# Reading a nanobody interface on a reverse transcriptase zinc-binding domain protein

The target is a reverse transcriptase zinc-binding domain-containing protein from the Paniceae grasses, and the sequence used here may be a single domain of it. The site spans two helical stretches and their adjoining loops, with a mix of charged, polar and aromatic side chains.

Target sequence: MSRQWPCNPVCSLCNQEQETAAHLVLHCSFARQVWERMEEWTQQLVRLPENGIEIVDWWQKELVQLPKKTRKLKAAMMMYCAWNLLKERNRRVFEQKIKNPAEVMQEIKLEVDTRKLACGGPEFS

The binder is a nanobody of 114 residues, with three binding loops, CDR1 to CDR3.

Starting nanobody: QVQLVESGGGLVQVGGSLRLSCVVSGSVSDRYTIGWYRQAPGKRREMVADIARSGNAAYAGSVKGRFTISRDNAKKTSYLQMNNVKPEDTGVYYCRLDNLYDYWGQGTQVTVSS

Structure prediction before any mutation:
Amino acid sequence: MSRQWPCNPVCSLCNQEQETAAHLVLHCSFARQVWERMEEWTQQLVRLPENGIEIVDWWQKELVQLPKKTRKLKAAMMMYCAWNLLKERNRRVFEQKIKNPAEVMQEIKLEVDTRKLACGGPEFS
Amino acid sequence: QVQLVESGGGLVQVGGSLRLSCVVSGSVSDRYTIGWYRQAPGKRREMVADIARSGNAAYAGSVKGRFTISRDNAKKTSYLQMNNVKPEDTGVYYCRLDNLYDYWGQGTQVTVSS
């Protein structure tokens, strides 16, 4: 512990709390604004993560006891959102460029549409 | 059954103000994001602002600080307050109920004159 690099001071997305994987992806106030939009966009297929849940527990809880097609679709949506939060964090840290939660959401929608065209995957009902 | 109707468009002078309204009707849950988009002649439709049910709003860089989006969930209405308008703000303004079904209003024309 005394020999490791200094901890990341503040999450670059919210500028309020220490950056951890669970904070960045699930609990950051910025992340929650994106998840809220995902929940509304997917008509509650994807849900806003509950406070304090760990990533592994969240993943399992949200995907348990679903039909195979629904589980694959929901898991893909959850991954697109998490991935785009990581990309936005990297954009801010390494490129000093910023997107707001709505713009991150538009990137997620674009990736979803591009994947459907390339793979011919299932549609939302 | 879901319908969105915009109103409040018209002529406004550069530097002036205008308030747009969008009324959502039909059978919808109350858990939706309402967005405002605009389309200038010869351009693609672009996002102006959106607002989640909670009131969390986001703005395009071109309008940040000049426009304010709000919503009244009881009236199922979103408002776009446009202040200090510029010629670049001219276009048809659409509201959108942002979900997988892409419900859009008919649009309302805003024309900024010098």

Numbering runs sequentially along each chain and follows no antibody scheme. All structures and changes in binding come from a computer model, and none is measured in a lab. Each round edits the working design, meaning the best nanobody so far, and is compared with it.

## CDR1, CDR2 and the helix they face

Round 1 makes the edit Y32F, which is computed to be neutral, so the starting nanobody remains the working design. This CDR1 residue only grazes the target's E40, as either tyrosine or phenylalanine. Its hydroxyl appears to add little.

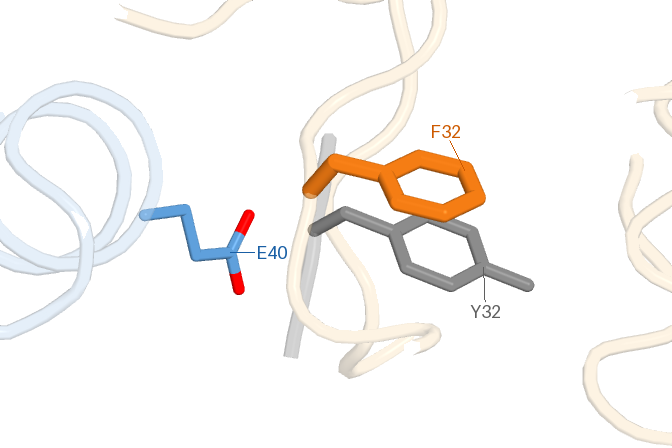
Y32F beside the target's E40, with the old side chain in gray, the new one in orange and target residues in blue. Each close-up shows one of several predicted models, with close polar atoms joined by dashes; the description keeps to bonds found in a majority of the models.

In round 2, D50V leaves the nanobody far less likely to bind, by the model. D50 in CDR2 forms a salt bridge with the target's R37, and with valine there the model cannot place the binder reliably. Losing the arginine's charged partner is the likely cause.

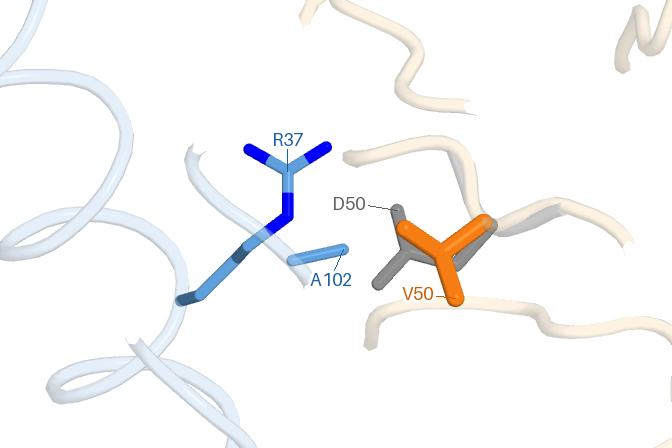
D50V overlaid on the earlier design's pose, with the target's R37 and A102.

Round 3 tries N56Q+N99W, a pair computed to be strongly unfavorable. N56 in CDR2 rests against the target's Q33 and hydrogen bonds to E36 and, through a backbone contact, R37. N99 in CDR3 lies against the target's W41. The variant has no dependable binding position. A longer amide could misalign the bonds, or tryptophan could crowd W41, and this round cannot separate the two.

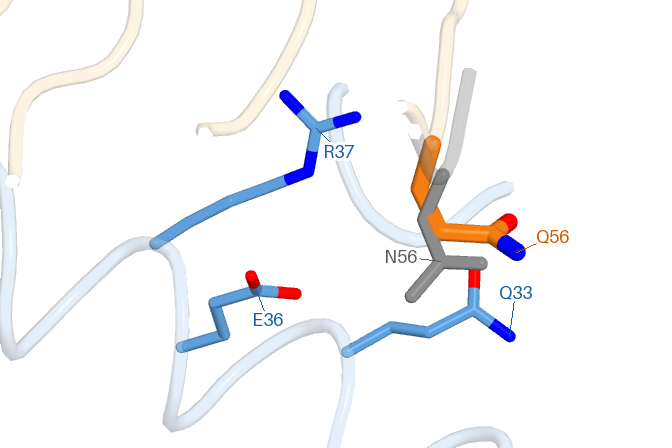
N56Q near the target's Q33, E36 and R37.

T33G, in round 4, is also computed to be strongly unfavorable. T33 in CDR1 holds the target's E40 with two hydrogen bonds, one involving backbone, whereas the glycine variant finds no convincing fit. Glycine removes the hydroxyl and adds flexibility, either of which could loosen that hold.

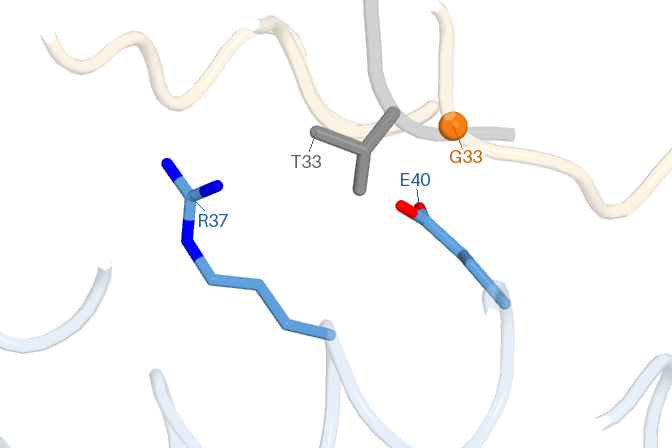
T33G with the target's R37 and E40.

With S54R in round 5, binding becomes much less likely, by the model. S54 in CDR2 makes two hydrogen bonds to the target's E36, and the arginine variant cannot be placed with confidence. Arginine may seem a natural partner for glutamate, but this close contact probably needs a short side chain.

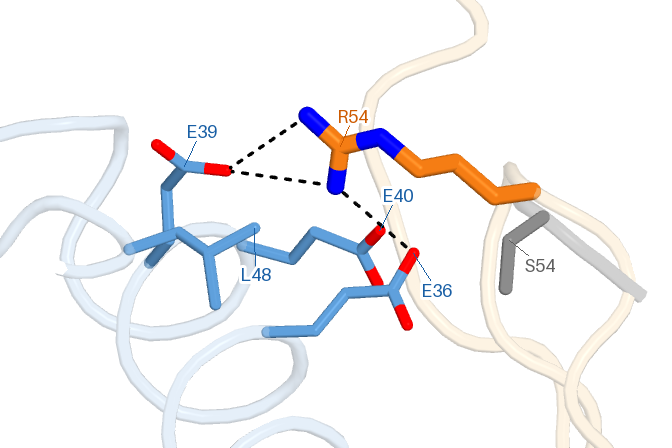
S54R among the target's E36, E39, E40 and L48.

## CDR2 and the CDR3 flank

Round 6 combines Y59W+D98S, and the result is computed to be unfavorable. In CDR2, position 59 keeps its backbone hydrogen bond to the target's N100. In CDR3, the salt bridge from D98 to the target's K109 becomes a hydrogen bond from serine, and the binder's Y101 loses contact with the target's Q43. Giving up the charge pair is a plausible cost, although the tryptophan may share the blame.

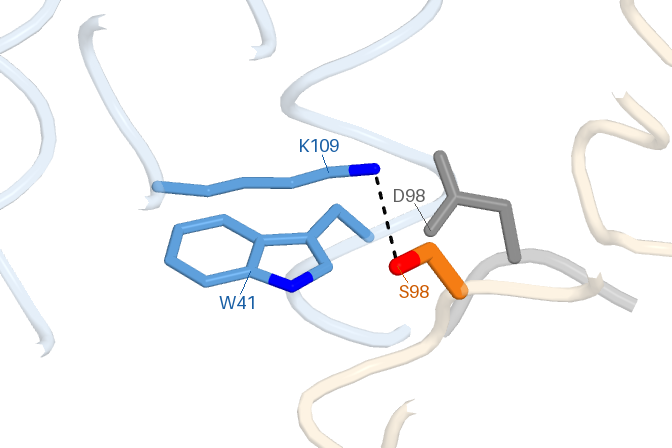
D98S with the target's W41 and K109.

The A58Y+L100W variant of round 7 is far less likely to bind, by the model. A58 in CDR2 sits against the target's N100 and A102. The binder's L100, in CDR3, nestles against the target's W41 and T42 and shares a hydrogen bond with W41 between their main chains. No reliable complex emerges with the two large rings, and either could be too bulky.

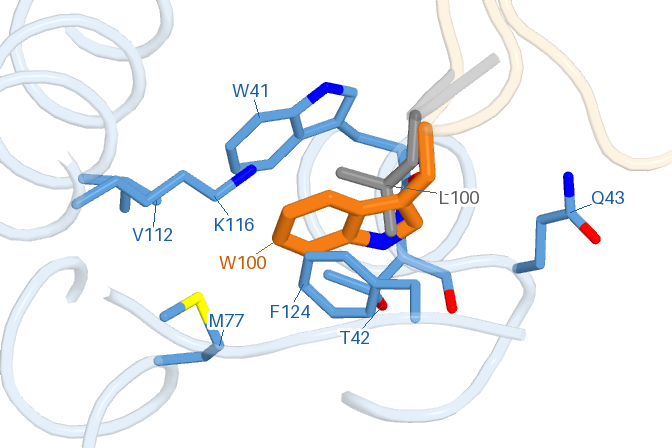
L100W amid target residues including W41, T42, Q43 and F124.

Round 8 tests S54Y, which is computed to be heavily unfavorable. The model finds no trustworthy arrangement to replace the one in which serine bonds to the target's E36. Tyrosine keeps a hydroxyl but carries it much farther from the backbone. Together with S54R, this suggests that size matters here.

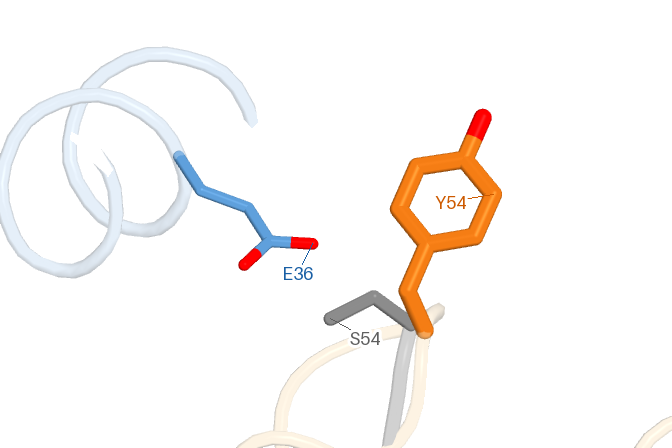
S54Y superimposed on the earlier design's pose, beside the target's E36.

For A52L+Y59W in round 9, the computed effect is strongly unfavorable. A52 in CDR2 lies against the target's E36, and the binder's Y59 bonds through backbone to the target's N100, but the variant's position is uncertain. Y59W still allowed a defined complex in round 6, which casts suspicion on the leucine without isolating it.

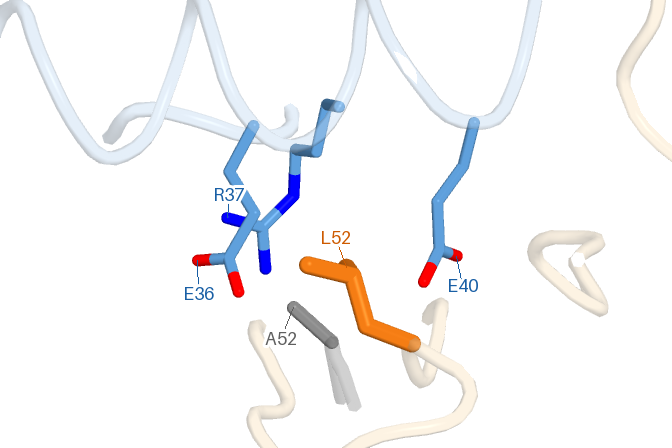
A52L facing the target's E36, R37 and E40.

Round 10 introduces N56R+L100V, and the model makes this nanobody much less likely to bind. It gives no firm placement. Arginine replaces the compact amide that bonds to the target's E36 and brings a positive charge near the target's R37, while valine shortens the side chain against the target's W41. Either change could be responsible.

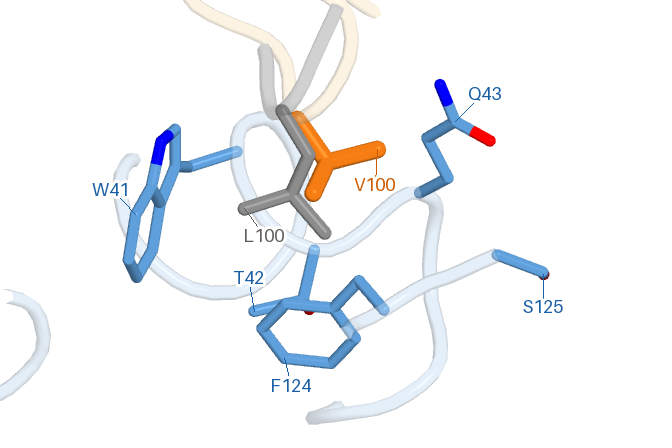
L100V laid over the earlier design's pose, with target residues including W41, T42 and F124.

D50Y+L100I, the pair in round 11, is computed to be very unfavorable and yields no credible complex. Tyrosine cannot form the salt bridge to the target's R37, while isoleucine reshapes the side chain beside the target's W41. Since D50V alone is predicted to be so damaging, losing the aspartate could be explanation enough.

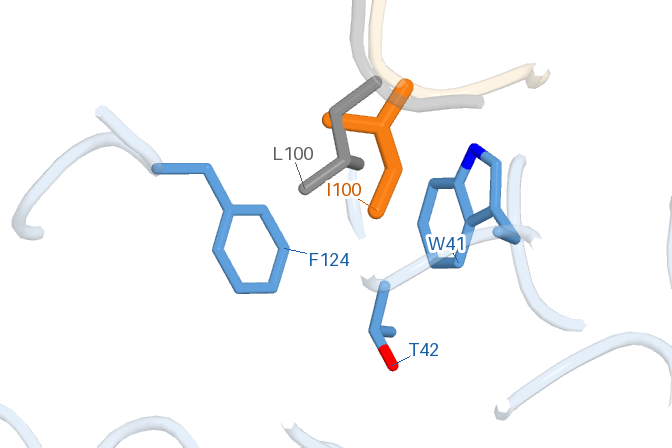
L100I shown on the earlier design's pose, with the target's W41, T42 and F124.

## Around the target's E40 and W41

In round 12, Y32R makes binding far less likely, by the model. The binder's tyrosine hardly reaches the target's E40, yet the arginine variant has no well-defined position, so the contacts do not explain the result. Because phenylalanine is tolerated, the ring may help support the loop's shape.

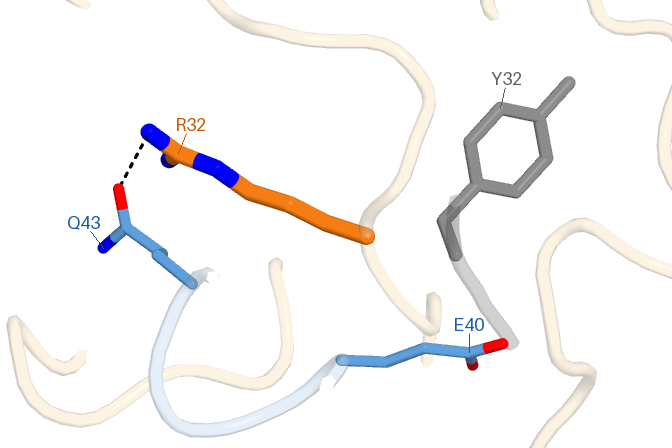
Y32R near the target's E40 and Q43.

Round 13 pairs D50F+L100A, which is computed to be sharply unfavorable, again without a dependable complex. Phenylalanine removes the charge facing the target's R37, and alanine removes most of the side chain that meets the target's W41 and T42. Their effects cannot be separated, but every replacement of D50 comes with a large predicted loss.

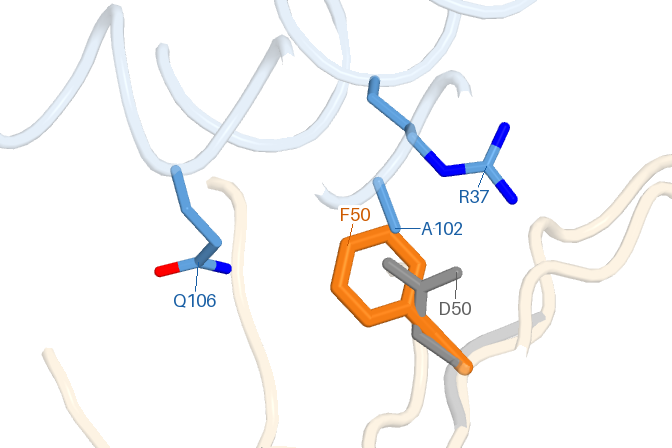
D50F overlaid on the earlier design's pose, with the target's R37, A102 and Q106.

Round 14 brings R53S+L100I, which is computed to be favorable and becomes the working design. In CDR2, serine keeps the backbone hydrogen bond that R53 makes to the target's E40 and adds another bond to the same residue. In CDR3, isoleucine keeps the main-chain bond and packing with the target's W41, while trading contact with T42 for the target's F124.

A hydroxyl suits a carboxylate, and a branched hydrocarbon suits two aromatic neighbors, so either edit could contribute. Isoleucine's presence here also points to D50Y as the main problem in round 11.

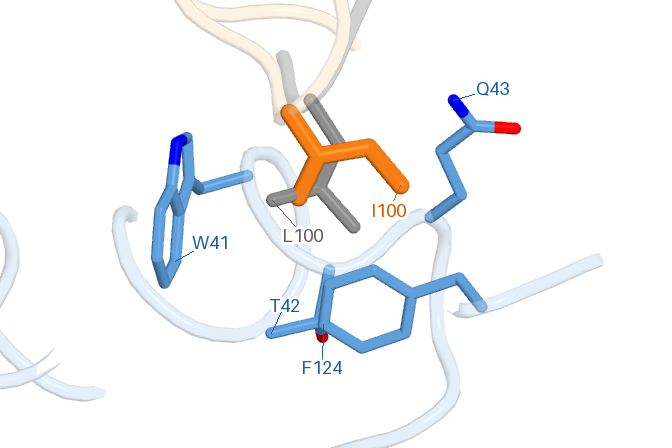
L100I with the target's W41, T42, Q43 and F124.

S53H, in round 15, leaves the nanobody about as likely to bind, by the model, and serine stays. Histidine retains the backbone hydrogen bond to the target's E40 but loses the extra one. That extra bond therefore seems dispensable, a caution against crediting it with the gain in round 14.

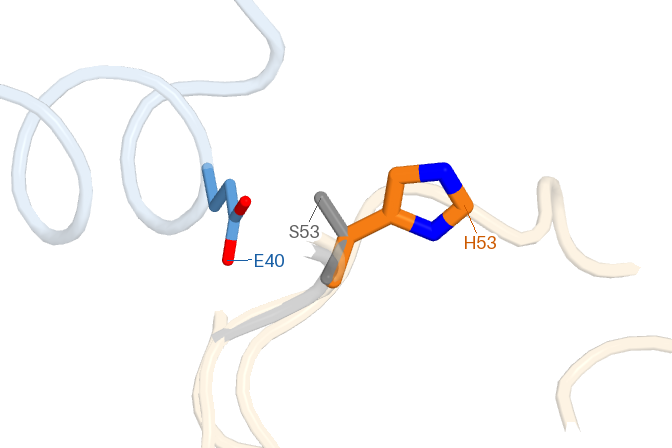
S53H beside the target's E40.

## Along CDR2

The A57P edit of round 16 is computed to be unfavorable. Both alanine and proline only brush the target's Q33 and R37, so the contacts offer no explanation. Proline restricts the backbone and lacks an amide hydrogen, which may disturb the loop next to the binder's N56.

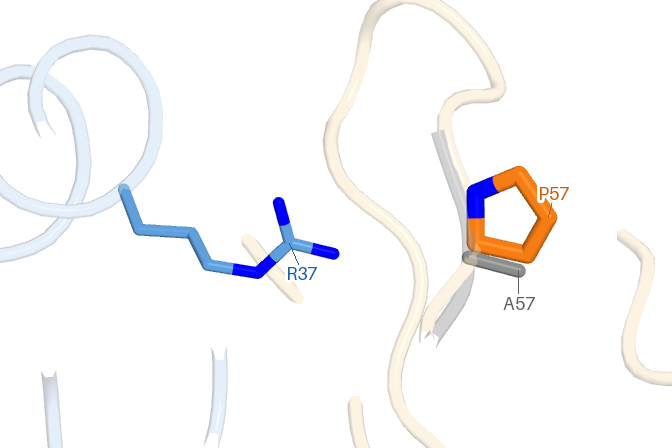
A57P near the target's R37.

Round 17 applies A58N+N99L, and the variant is much less likely to bind, by the model. In the working design, the binder's A58 touches the target's N100, and the binder's N99 both leans on the target's W41 and makes a backbone hydrogen bond to it. The edited nanobody cannot be positioned reliably. Crowding at 58 or loss of the amide at 99 could each account for this.

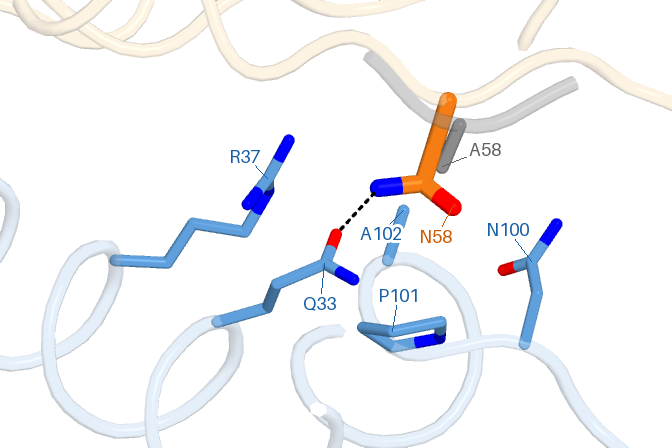
A58N among the target's Q33, R37, N100, P101 and A102.

In round 18, Y59H is computed to be favorable, and it joins R53S+L100I in the working design. The backbone hydrogen bond to the target's N100 persists, and the binder's D50 gains contact with the target's A102. The smaller ring may let this part of the nanobody settle closer, though the contacts show no direct role for the new side chain.

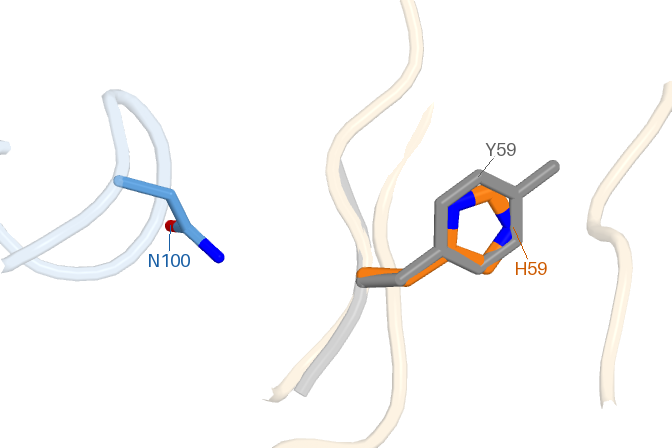
Y59H beside the target's N100.

Round 19 tests A52L alone, an edit computed to be strongly unfavorable and not kept. Where alanine touches only the target's E36, leucine presses against E36, R37 and E40, and the binder's framework residue Y37 gains packing against the target's Q106. However, the binder's S54 and N56 both lose hydrogen bonds to E36, and N56 loses its backbone bond to the target's R37. Leucine seems to wedge the loop off its polar partners, which would also fit round 9.

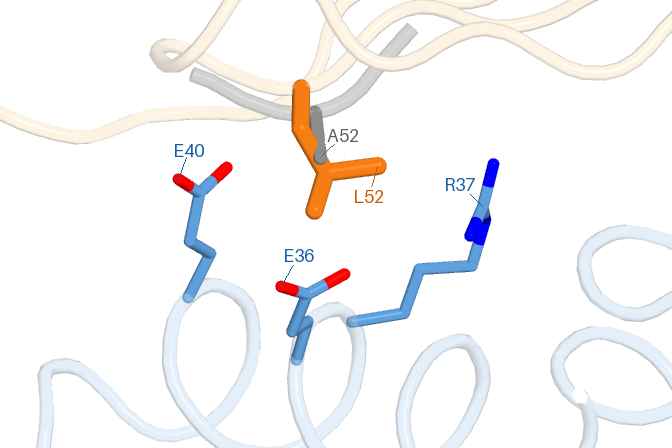
A52L against the target's E36, R37 and E40.

## What this target wants from a binder

The best design is the one from round 18, carrying R53S+Y59H+L100I. By the model, it is far more likely to bind than the starting nanobody, although confidence in its predicted interface is only moderate.

Final nanobody: QVQLVESGGGLVQVGGSLRLSCVVSGSVSDRYTIGWYRQAPGKRREMVADIASSGNAAHAGSVKGRFTISRDNAKKTSYLQMNNVKPEDTGVYYCRLDNIYDYWGQGTQVTVSS

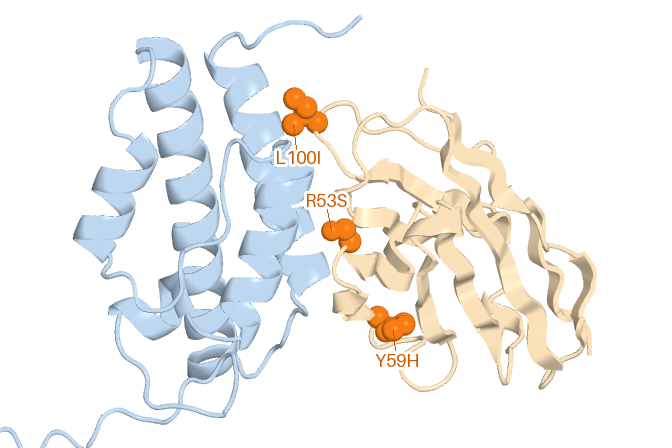
The final complex, with the target in pale blue, the binder in pale orange and side chains that differ from the start as orange spheres.

The predictions favor short, polar side chains against the helix bearing the target's E36, R37 and E40. On the binder, that means aspartate at 50 to pair with R37, threonine at 33 for E40, and serine at 54 for E36. N56 joins this network, though it is only ever changed alongside another residue. Position 52 favors a small alanine, while 53 accepts serine or histidine.

In CDR3, the favored arrangement sets the binder's I100 and N99 against the target's W41 and keeps D98 paired with the target's K109, all on evidence from paired edits. Elsewhere on the binder, the predictions favor histidine over tyrosine at 59 and an aromatic ring at 32.

They argue against removing the charge at 50, adding bulk at 52 or 54, and placing glycine at 33, arginine at 32 or proline at 57. On this surface, extra packing is not predicted to pay when it displaces the hydrogen bonds around the target's E36.